Tuning a minibinder against a PepSY-like domain

Glutamate was the signature residue of this site, recurring across the target's strands to form a broad acidic face, with a few lysines among them and hydrophobic residues toward either end of the chain. The target was a putative beta-lactamase-inhibitor-like PepSY-like domain-containing protein from Bacteroidota, and the binder was a 72-residue minibinder with three helices. No affinity was measured, and every structure and outcome here is a prediction.

Target sequence: MKKIMLAGVAALLAGGLYAQTLKESAVPAVVKSSFTKMFPNAKSVKWSKESATEFEAEFKNGSLTQAANFDASGSWVVTETEIKKADLPGPVAKAIAKDFAGYKTGESEKVEKPNKPMYFEVKVEKGEVGYVLEISPEGKILKKEKDV

Starting binder: SAREQGMIRRKLAALQRLDDQGLVKSEERRAKFRFYLRVGRSQDLSTAAGRRQARAAISELRRIVRKVRREQ

Co-folded model of the target and the binder:
């Protein structure tokens, strides 16, 4: 079996073996300290680089699946939290039902950034037509992009 | 099904075109993007397991695209 095929299967199913996961020792201490302070109960933590200067932790936080990014100085950049369709705020669900009638709601995340109001990133699809929406908790559609 | 296989192939082709156009600029993200393109394109789509793996790869590719576009 080719190395790429095995690594790809393991990375997709187990989430651990594709080449971009960093050893914890390769993560700057200040980044790990910031992460632990912000997410003291995180489990199953996997590190990767997003760029030369940005690090991402993917982890479990109770029942939540989250990703958090920090720059090399340990400053928090963004947290993404997987959200089930049923857990979207009522105003968000209503805005989608109003403006995207007939679309299926797909992957949804809560997005948090420093000094910015939180928003939801919601994928909607109808057949092969799809959009990624940024929506405030009050149901205001802030951005709409065609999905691939 | 043949329809499902066609949809997967079209999505992977569209994602490949984004890589060809230079959407993902970070070396680290581009390596991850190209890894998932290879995984998705290598699957035997006649099997349910191959289709599941290809869809999982597409999901990861789409996540990278969203991150890049969020930063623009």
């Amino acid at each position: 079996m080719k190395k790429i095929m095995l690594a790809g299967v393991a990375a997709l199913l187990a989430g651990g073996l594709y080449a971009q996961t960093l050893k914890e020792s390769a993560v700057p201490a200040v980044v790990k300290s910031s992460f632990t302070k912000m997410f003291p109960n995180a489990k199953s933590v996997k590190w990767s680089k997003e760029s030369a200067t940005e690090f991402e932790a993917e982890f479990k936080n109770g029942s939540l699946t989250q990703a958090a990014n920090f720059d090399a100085s340990g400053s928090w950049v963004v947290t993404e939290t997987e959200i089930k369709k049923a857990d979207l705020p009522g105003p968000v669900a209503k805005a989608i039902a109003k403006d995207f009638a007939g679309y299926k709601t797909g992957e949804s995340e809560k997005v948090e950034k420093p000094n910015k109001p939180m928003y939801f990133e919601v994928k909607v699809e109808k057949g092969e037509v799809g959009y990624v929406l940024e929506i405030s908790p009050e149901g205001k559609i802030l951005k709409k992009e065609k999905d691939v | 099904s043949a329809r499902e296989q066609g949809m997967i192939r079209r999505k992977l082709a569209a994602l490949q075109r984004l890589d060809d156009q230079g959407l993902v600029k970070s070396e680290e993200r581009r390596a991850k993007f190209r890894f998932y393109l290879r995984v998705g394109r290598s699957q035997d789509l006649s099997t349910a397991a191959g289709r599941r793996q290809a869809r999982a790869a597409i999901s990861e590719l789409r996540r990278i695209v969203r991150k890049v576009r969020r930063e623009q």

In the starting model, the binder's first helix lay against the target's Glu128 and terminal Val148. Its second helix reached the target's Tyr18 and the stretch from Lys49 to Ala52, while its third presented arginines and a lysine to the acidic strands. Each variant made a single change to the best design so far, the incumbent, and was compared with it.

1. R62E reversed a charge on the third helix, where Arg62 had formed a salt bridge with the target's Glu125 and a hydrogen bond to the Val148 backbone, while sitting near the positive Lys123. The variant's predicted grip on the target tightened, and it became the incumbent. Glu62 paired with Lys123 and rested against Val148, though it also came near the target's negative Asp147. Elsewhere, the binder's Lys11 picked up a hydrogen bond to the Val148 backbone, and its Lys32 bridged to the target's Glu50. Turning repulsion from Lys123 into attraction probably helped: even on an acidic target, the nearest charge deserves attention.

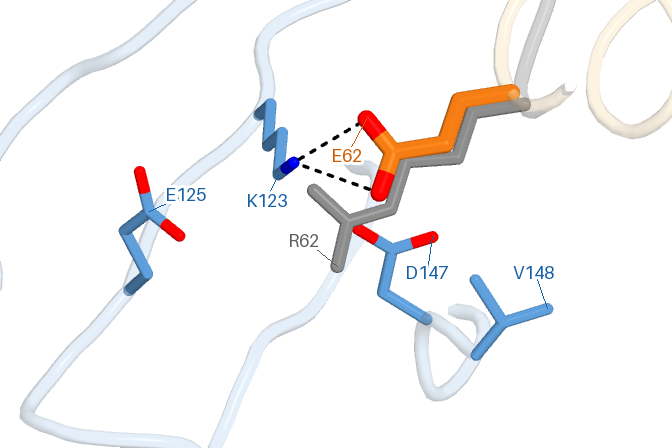
R62E with the target's Lys123, Glu125, Asp147 and Val148, showing the old side chain in gray, the new one in orange and target residues in blue. These views use one predicted model apiece and draw its polar contacts as dashes; the discussion ignores those that don't recur across predictions.

2. F35R put a charged side chain on the second helix, where Phe35 had leaned on the target's Ala19. With this change, engagement with the target was expected to be impaired, so the phenylalanine stayed. Arg35 touched the target's Gln20 instead, and the binder's Lys11 and Arg69 lost their hydrogen bonds to the target backbone. An aromatic ring likely suited this nonpolar spot better than a charge that found no partner.

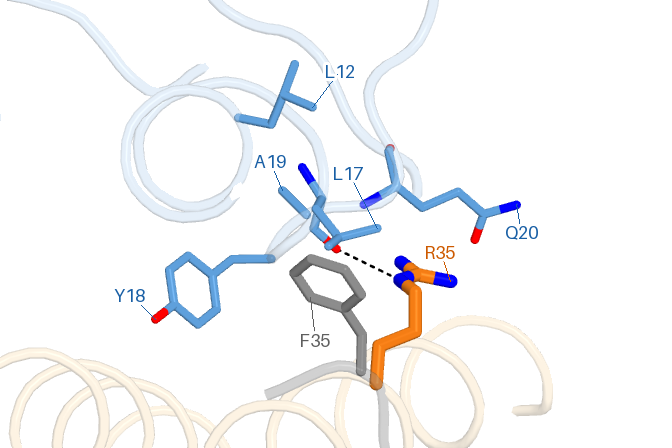
R35 and the original phenylalanine in F35R, beside the target's Leu17, Tyr18, Ala19 and Gln20.

3. E60L replaced a third-helix glutamate that had no consistent contact with the target. Applied to the incumbent, it came out binding-neutral in the model and was not kept. Leu60 reached the target's Leu12, while the binder's Lys32 lost its salt bridge to the target's Glu56. The new hydrophobic contact may have been too peripheral to matter.

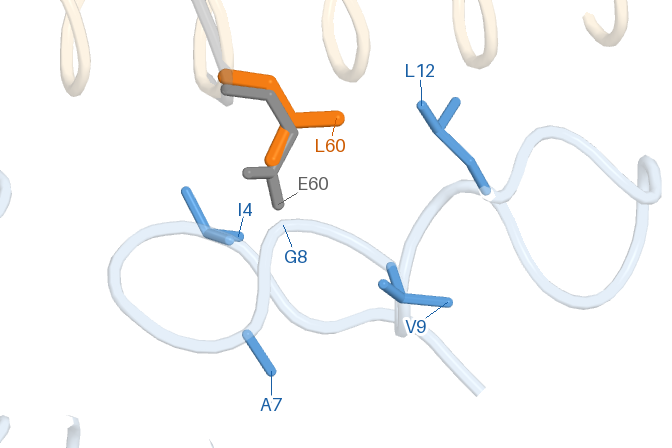
E60L near the target's Val9 and Leu12.

4. S59R lengthened a third-helix residue that had hydrogen-bonded to the target's Glu107. It was best thought of as a neutral change for predicted binding, and the serine remained. Arg59 lay along Glu107 and formed a salt bridge with it. Exposed charges pay to shed water and flexibility, which may explain why the bridge did no better than the serine's hydrogen bond.

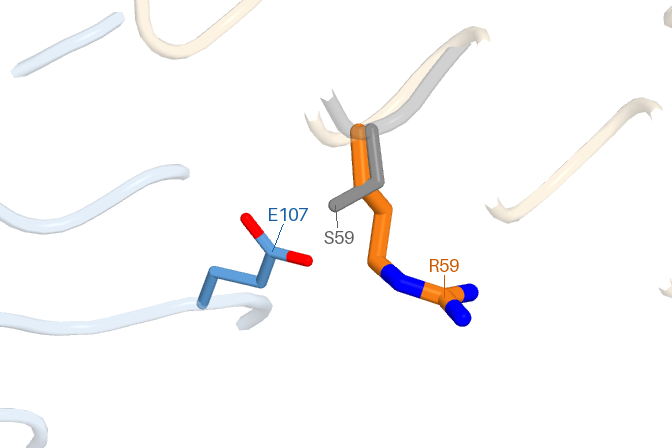
S59R with the target's Glu107.

5. R66A trimmed a third-helix arginine that had bridged to the target's Glu107 and Glu121 and pressed against Val132. A quick pass suggested that it hurt predicted binding badly, and it was dropped. Ala66 only grazed Glu121, and contacts shifted along the binder's first helix as well. The arginine had apparently done two jobs, with its tip pairing with acids and its long stem covering nonpolar surface, and a methyl group could replace neither.

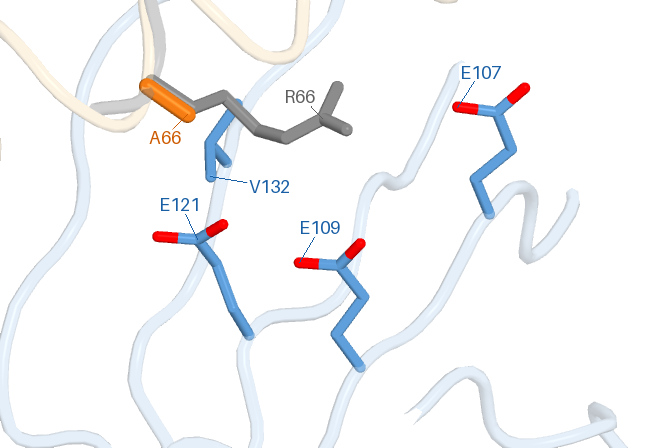
R66A among the target's Glu107, Glu109, Glu121 and Val132.

6. E28R reversed a charge on the second helix, where Glu28 had nestled against the target's Lys49 and Ser51 and hydrogen-bonded to the Ala52 backbone. Swapped into the incumbent, it sharply impaired modelled binding and was set aside. Arg28 still touched Lys49, now placing positive beside positive, and the hydrogen bond was gone. The binder's Lys32 also lost its bridges to the target's Glu50 and Glu56. Repulsion plausibly unsettled this part of the helix.

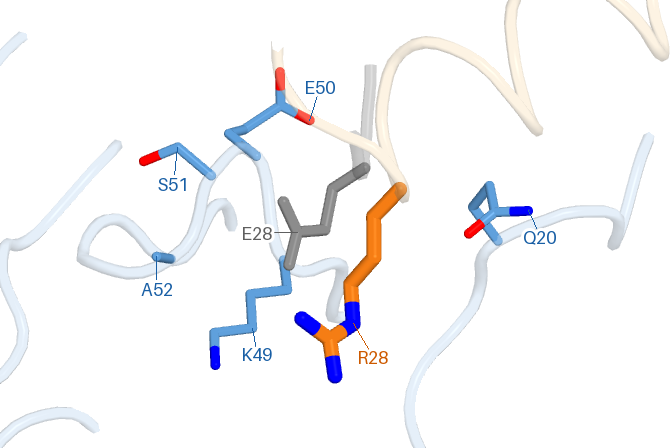
E28R beside the target's Lys49, Glu50, Ser51 and Ala52.

7. S59D returned to the serine that hydrogen-bonded to the target's Glu107. This variant's computed grip loosened, and the incumbent stood. Asp59 sat against Glu107, bringing like charges together. Since serine and arginine had fared about equally here, the position seemed to tolerate different sizes of hydrogen-bond donor but to resist an acid.

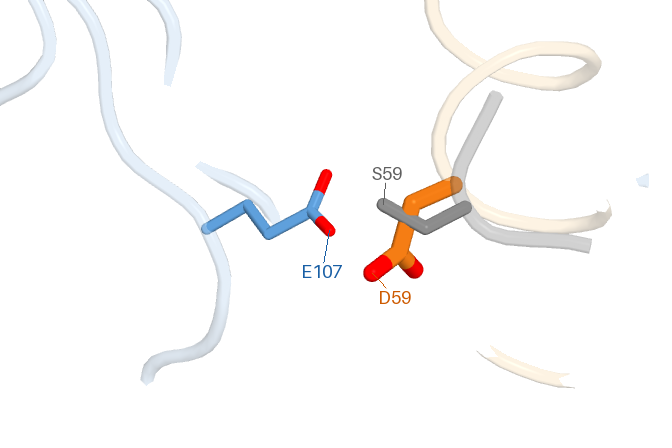
S59D with the target's Glu107.

8. K67E flipped the charge of a third-helix lysine that had formed salt bridges with the target's Glu50 and Glu56. Engagement was predicted to be severely impaired, and the change went no further. The model could not place the binder reliably, so no new contacts could be read. Presumably an acid facing those glutamates turned an anchor into a source of repulsion.

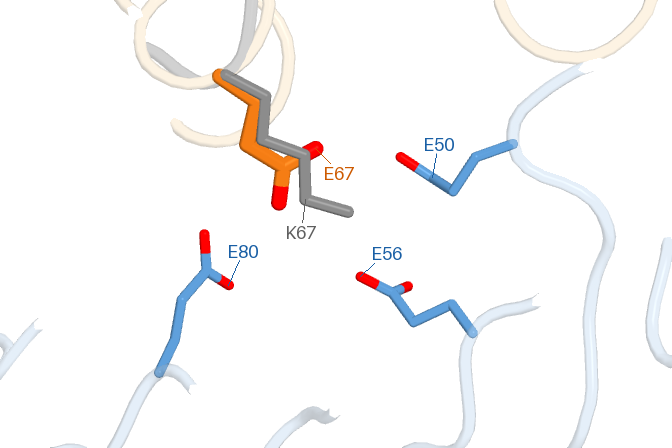
K67E laid onto the incumbent's pose, with the target's Glu50, Glu56 and Glu80.

9. E28N put a shorter, uncharged amide in place of the glutamate that met the target's Lys49, Ser51 and Ala52 backbone. In the calculation it disfavored binding, and Glu28 was retained. Asn28 kept only the contact with Lys49, and the binder's Lys32 lost its bridge to the target's Glu50. The setback was smaller than with arginine. That fitted the idea that both replacements gave up glutamate's hydrogen bond and complementary charge, while only arginine added repulsion.

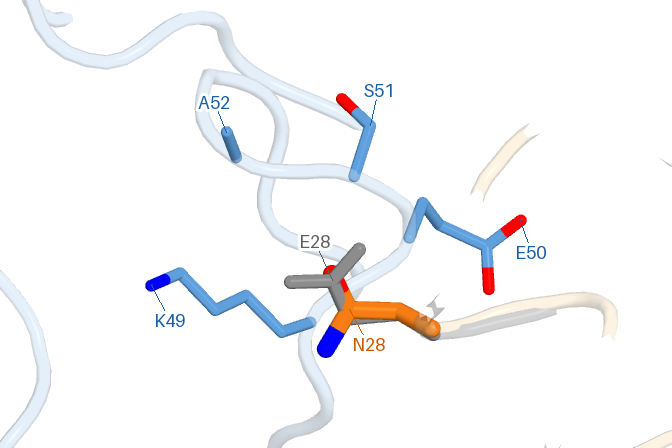
E28N beside the target's Lys49, Glu50, Ser51 and Ala52.

10. Y36D exchanged a second-helix tyrosine, which had rested on the target's Tyr18, for a small acid. It amounted to a downgrade in predicted binding and was discarded. Aspartate found no lasting partner. The binder's Phe35 also let go of the target's Ala19, and its Lys32 of Glu56. The two neighboring rings on the binder may have worked together to hold this hydrophobic loop.

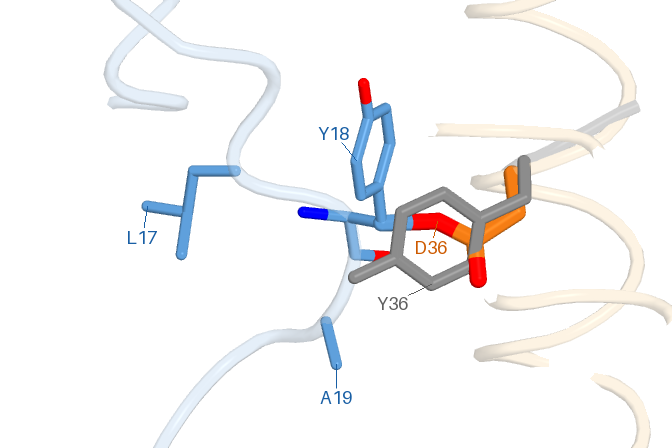
Y36D near the target's Leu17, Tyr18 and Ala19.

11. Q43R changed a binder loop residue that had made no regular contact with the target. At a glance the model found it binding-neutral, leaving the incumbent in place. Arg43 stayed clear of the target too, and the binder's Lys32 lost its bridge to the target's Glu50 at no evident cost. Extra positive charge seemed to offer little without an acid in reach.

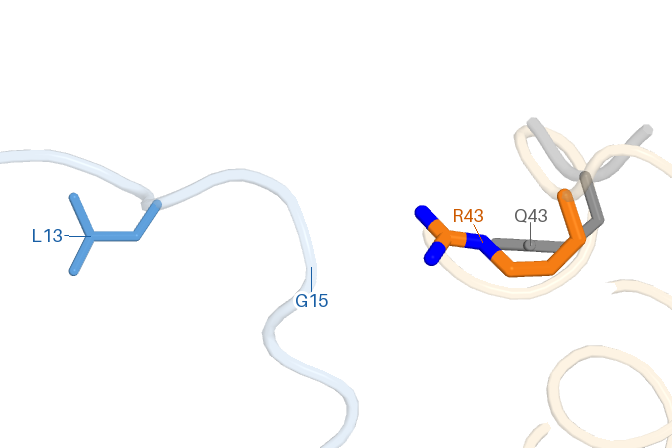
Q43R with the target's Leu13 and Gly15.

12. K32R kept the positive charge at a second-helix position that had bridged to the target's Glu50 and Glu56. Swapped in, it did not appreciably alter computed binding and was not adopted. Arg32 held on to Glu50, touched Ala19 and hydrogen-bonded to the Lys49 backbone. The Glu56 bridge disappeared, as did the hydrogen bond from the binder's Glu28 to the target's Ala52. The gains and losses appeared to cancel.

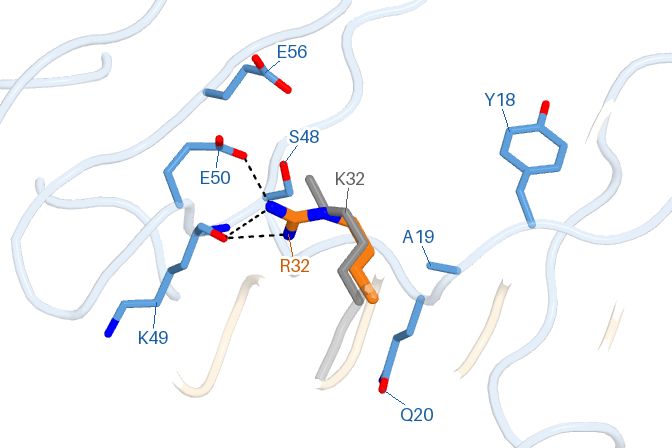
K32R among the target's Ala19, Lys49, Glu50 and Glu56.

13. R70Q removed the charge near the end of the third helix, where Arg70 had bridged to the target's Glu80, Glu109 and Glu121 and lain against Val111 and Lys113. The predicted grip loosened drastically, so the arginine stayed. No trustworthy bound arrangement emerged for this variant. Glutamine can hydrogen-bond, but it probably lacked both the charge and the reach that this acidic cluster required.

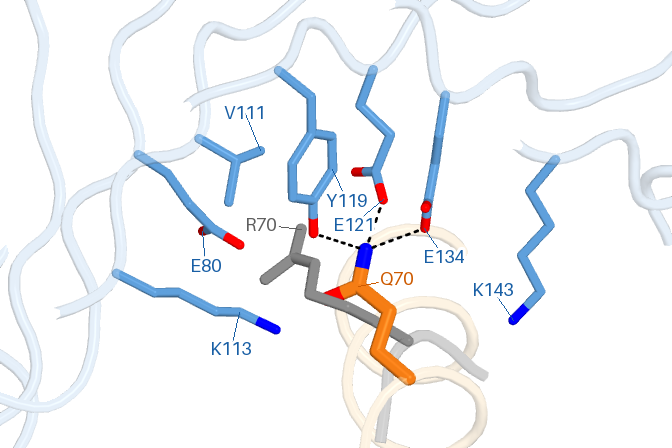
R70Q with the target's Glu80, Val111, Lys113 and Glu121.

14. L15I altered the branching of a first-helix leucine that had touched the target's Val148. Engagement was expected to be preserved, and the incumbent kept its leucine. Ile15 met the same valine, with small adjustments elsewhere in the interface. Either hydrophobic shape seemed adequate here.

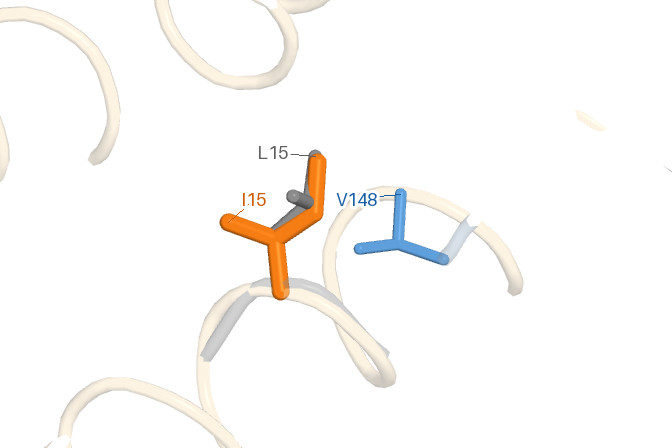
L15I with the target's Val148.

15. L18F introduced an aromatic ring one turn along that helix, where Leu18 had also touched the target's Val148. Applied to the incumbent, it favored binding in the model, and this variant took over, carrying both R62E and L18F. Phe18 kept the contact, and the binder's Ala14 joined it against the valine. The binder's Lys11 was no longer close to the target's like-charged Lys123, while its Ser26 gained contact with Ser51 and its Tyr36 hydrogen-bonded to the Leu17 backbone. The larger side chain may have enclosed Val148 more snugly, although the contacts could not separate that effect from the distant shifts.

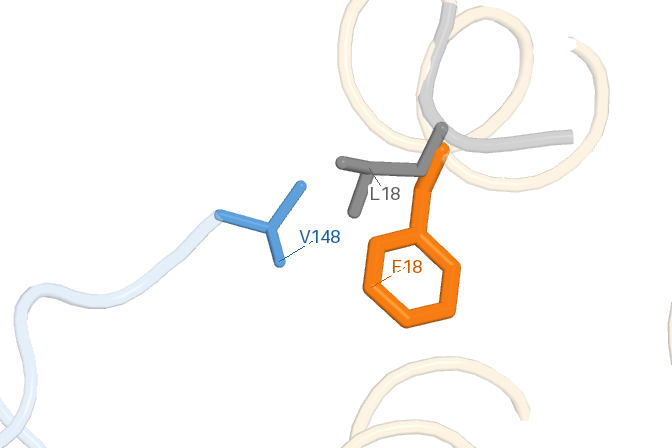
L18F with the target's Val148.

16. R63Y placed a tyrosine on the third helix, where Arg63 had formed salt bridges with the target's Glu56, Glu58, Glu80 and Glu109. This was a downgrade to expected binding, and the incumbent held. Tyr63 hydrogen-bonded to Glu56 and Glu80 and leaned on the latter, while the binder's Tyr36 lost its hold on the target's Leu17 and its Glu28 lost the bond to Ala52. A neutral hydroxyl was likely a poor substitute for a positive charge amid so much acid.

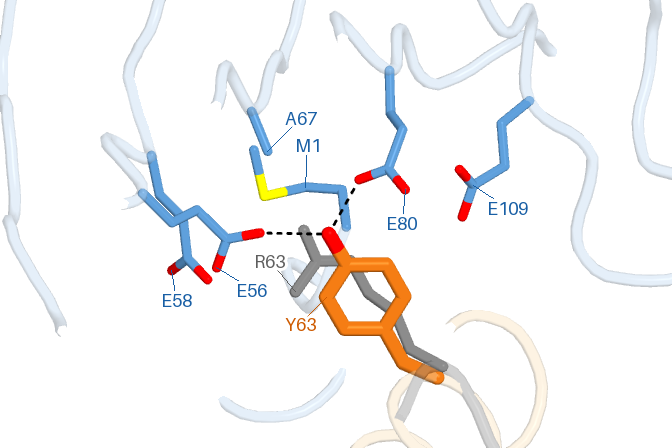
R63Y among the target's Glu56, Glu58, Glu80 and Glu109.

The best design overall was variant 15, combining R62E and L18F. Its predicted binding was far better than that of the starting design, and its interface was modelled with confidence.

Final binder: SAREQGMIRRKLAALQRFDDQGLVKSEERRAKFRFYLRVGRSQDLSTAAGRRQARAAISELERIVRKVRREQ

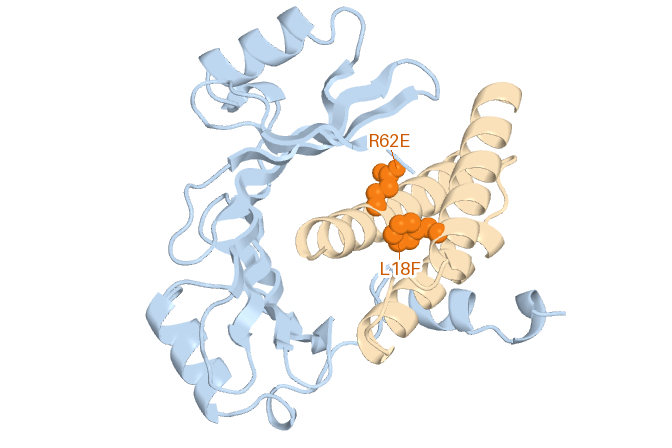
The whole final complex, with the target in pale blue, the binder in pale orange and the side chains changed by R62E and L18F as orange spheres.

Above all, the predictions favored long, positive side chains facing the target's glutamate-rich strands. The binder's Arg66, Lys67 and Arg70 appeared to carry the interface, with support from Arg63. Where the target offered a lysine, the preference reversed, favoring binder Glu62 beside target Lys123 and binder Glu28 beside target Lys49. Around that charged center, the models favored hydrophobic cover: the binder's Phe18, with leucine or isoleucine at 15, against the target's Val148, and its Phe35 and Tyr36 against the target's loop from Leu17 to Ala19.

Binder position 32 accepted lysine or arginine, and 59 accepted serine or arginine, while the changes at 43 and 60 brought no predicted gain. The things to avoid, on these predictions, were an acid at 59 or 67, a positive or short neutral residue at 28, charged replacements for the rings at 35 and 36, and any loss of charge from the third helix's anchoring arginines.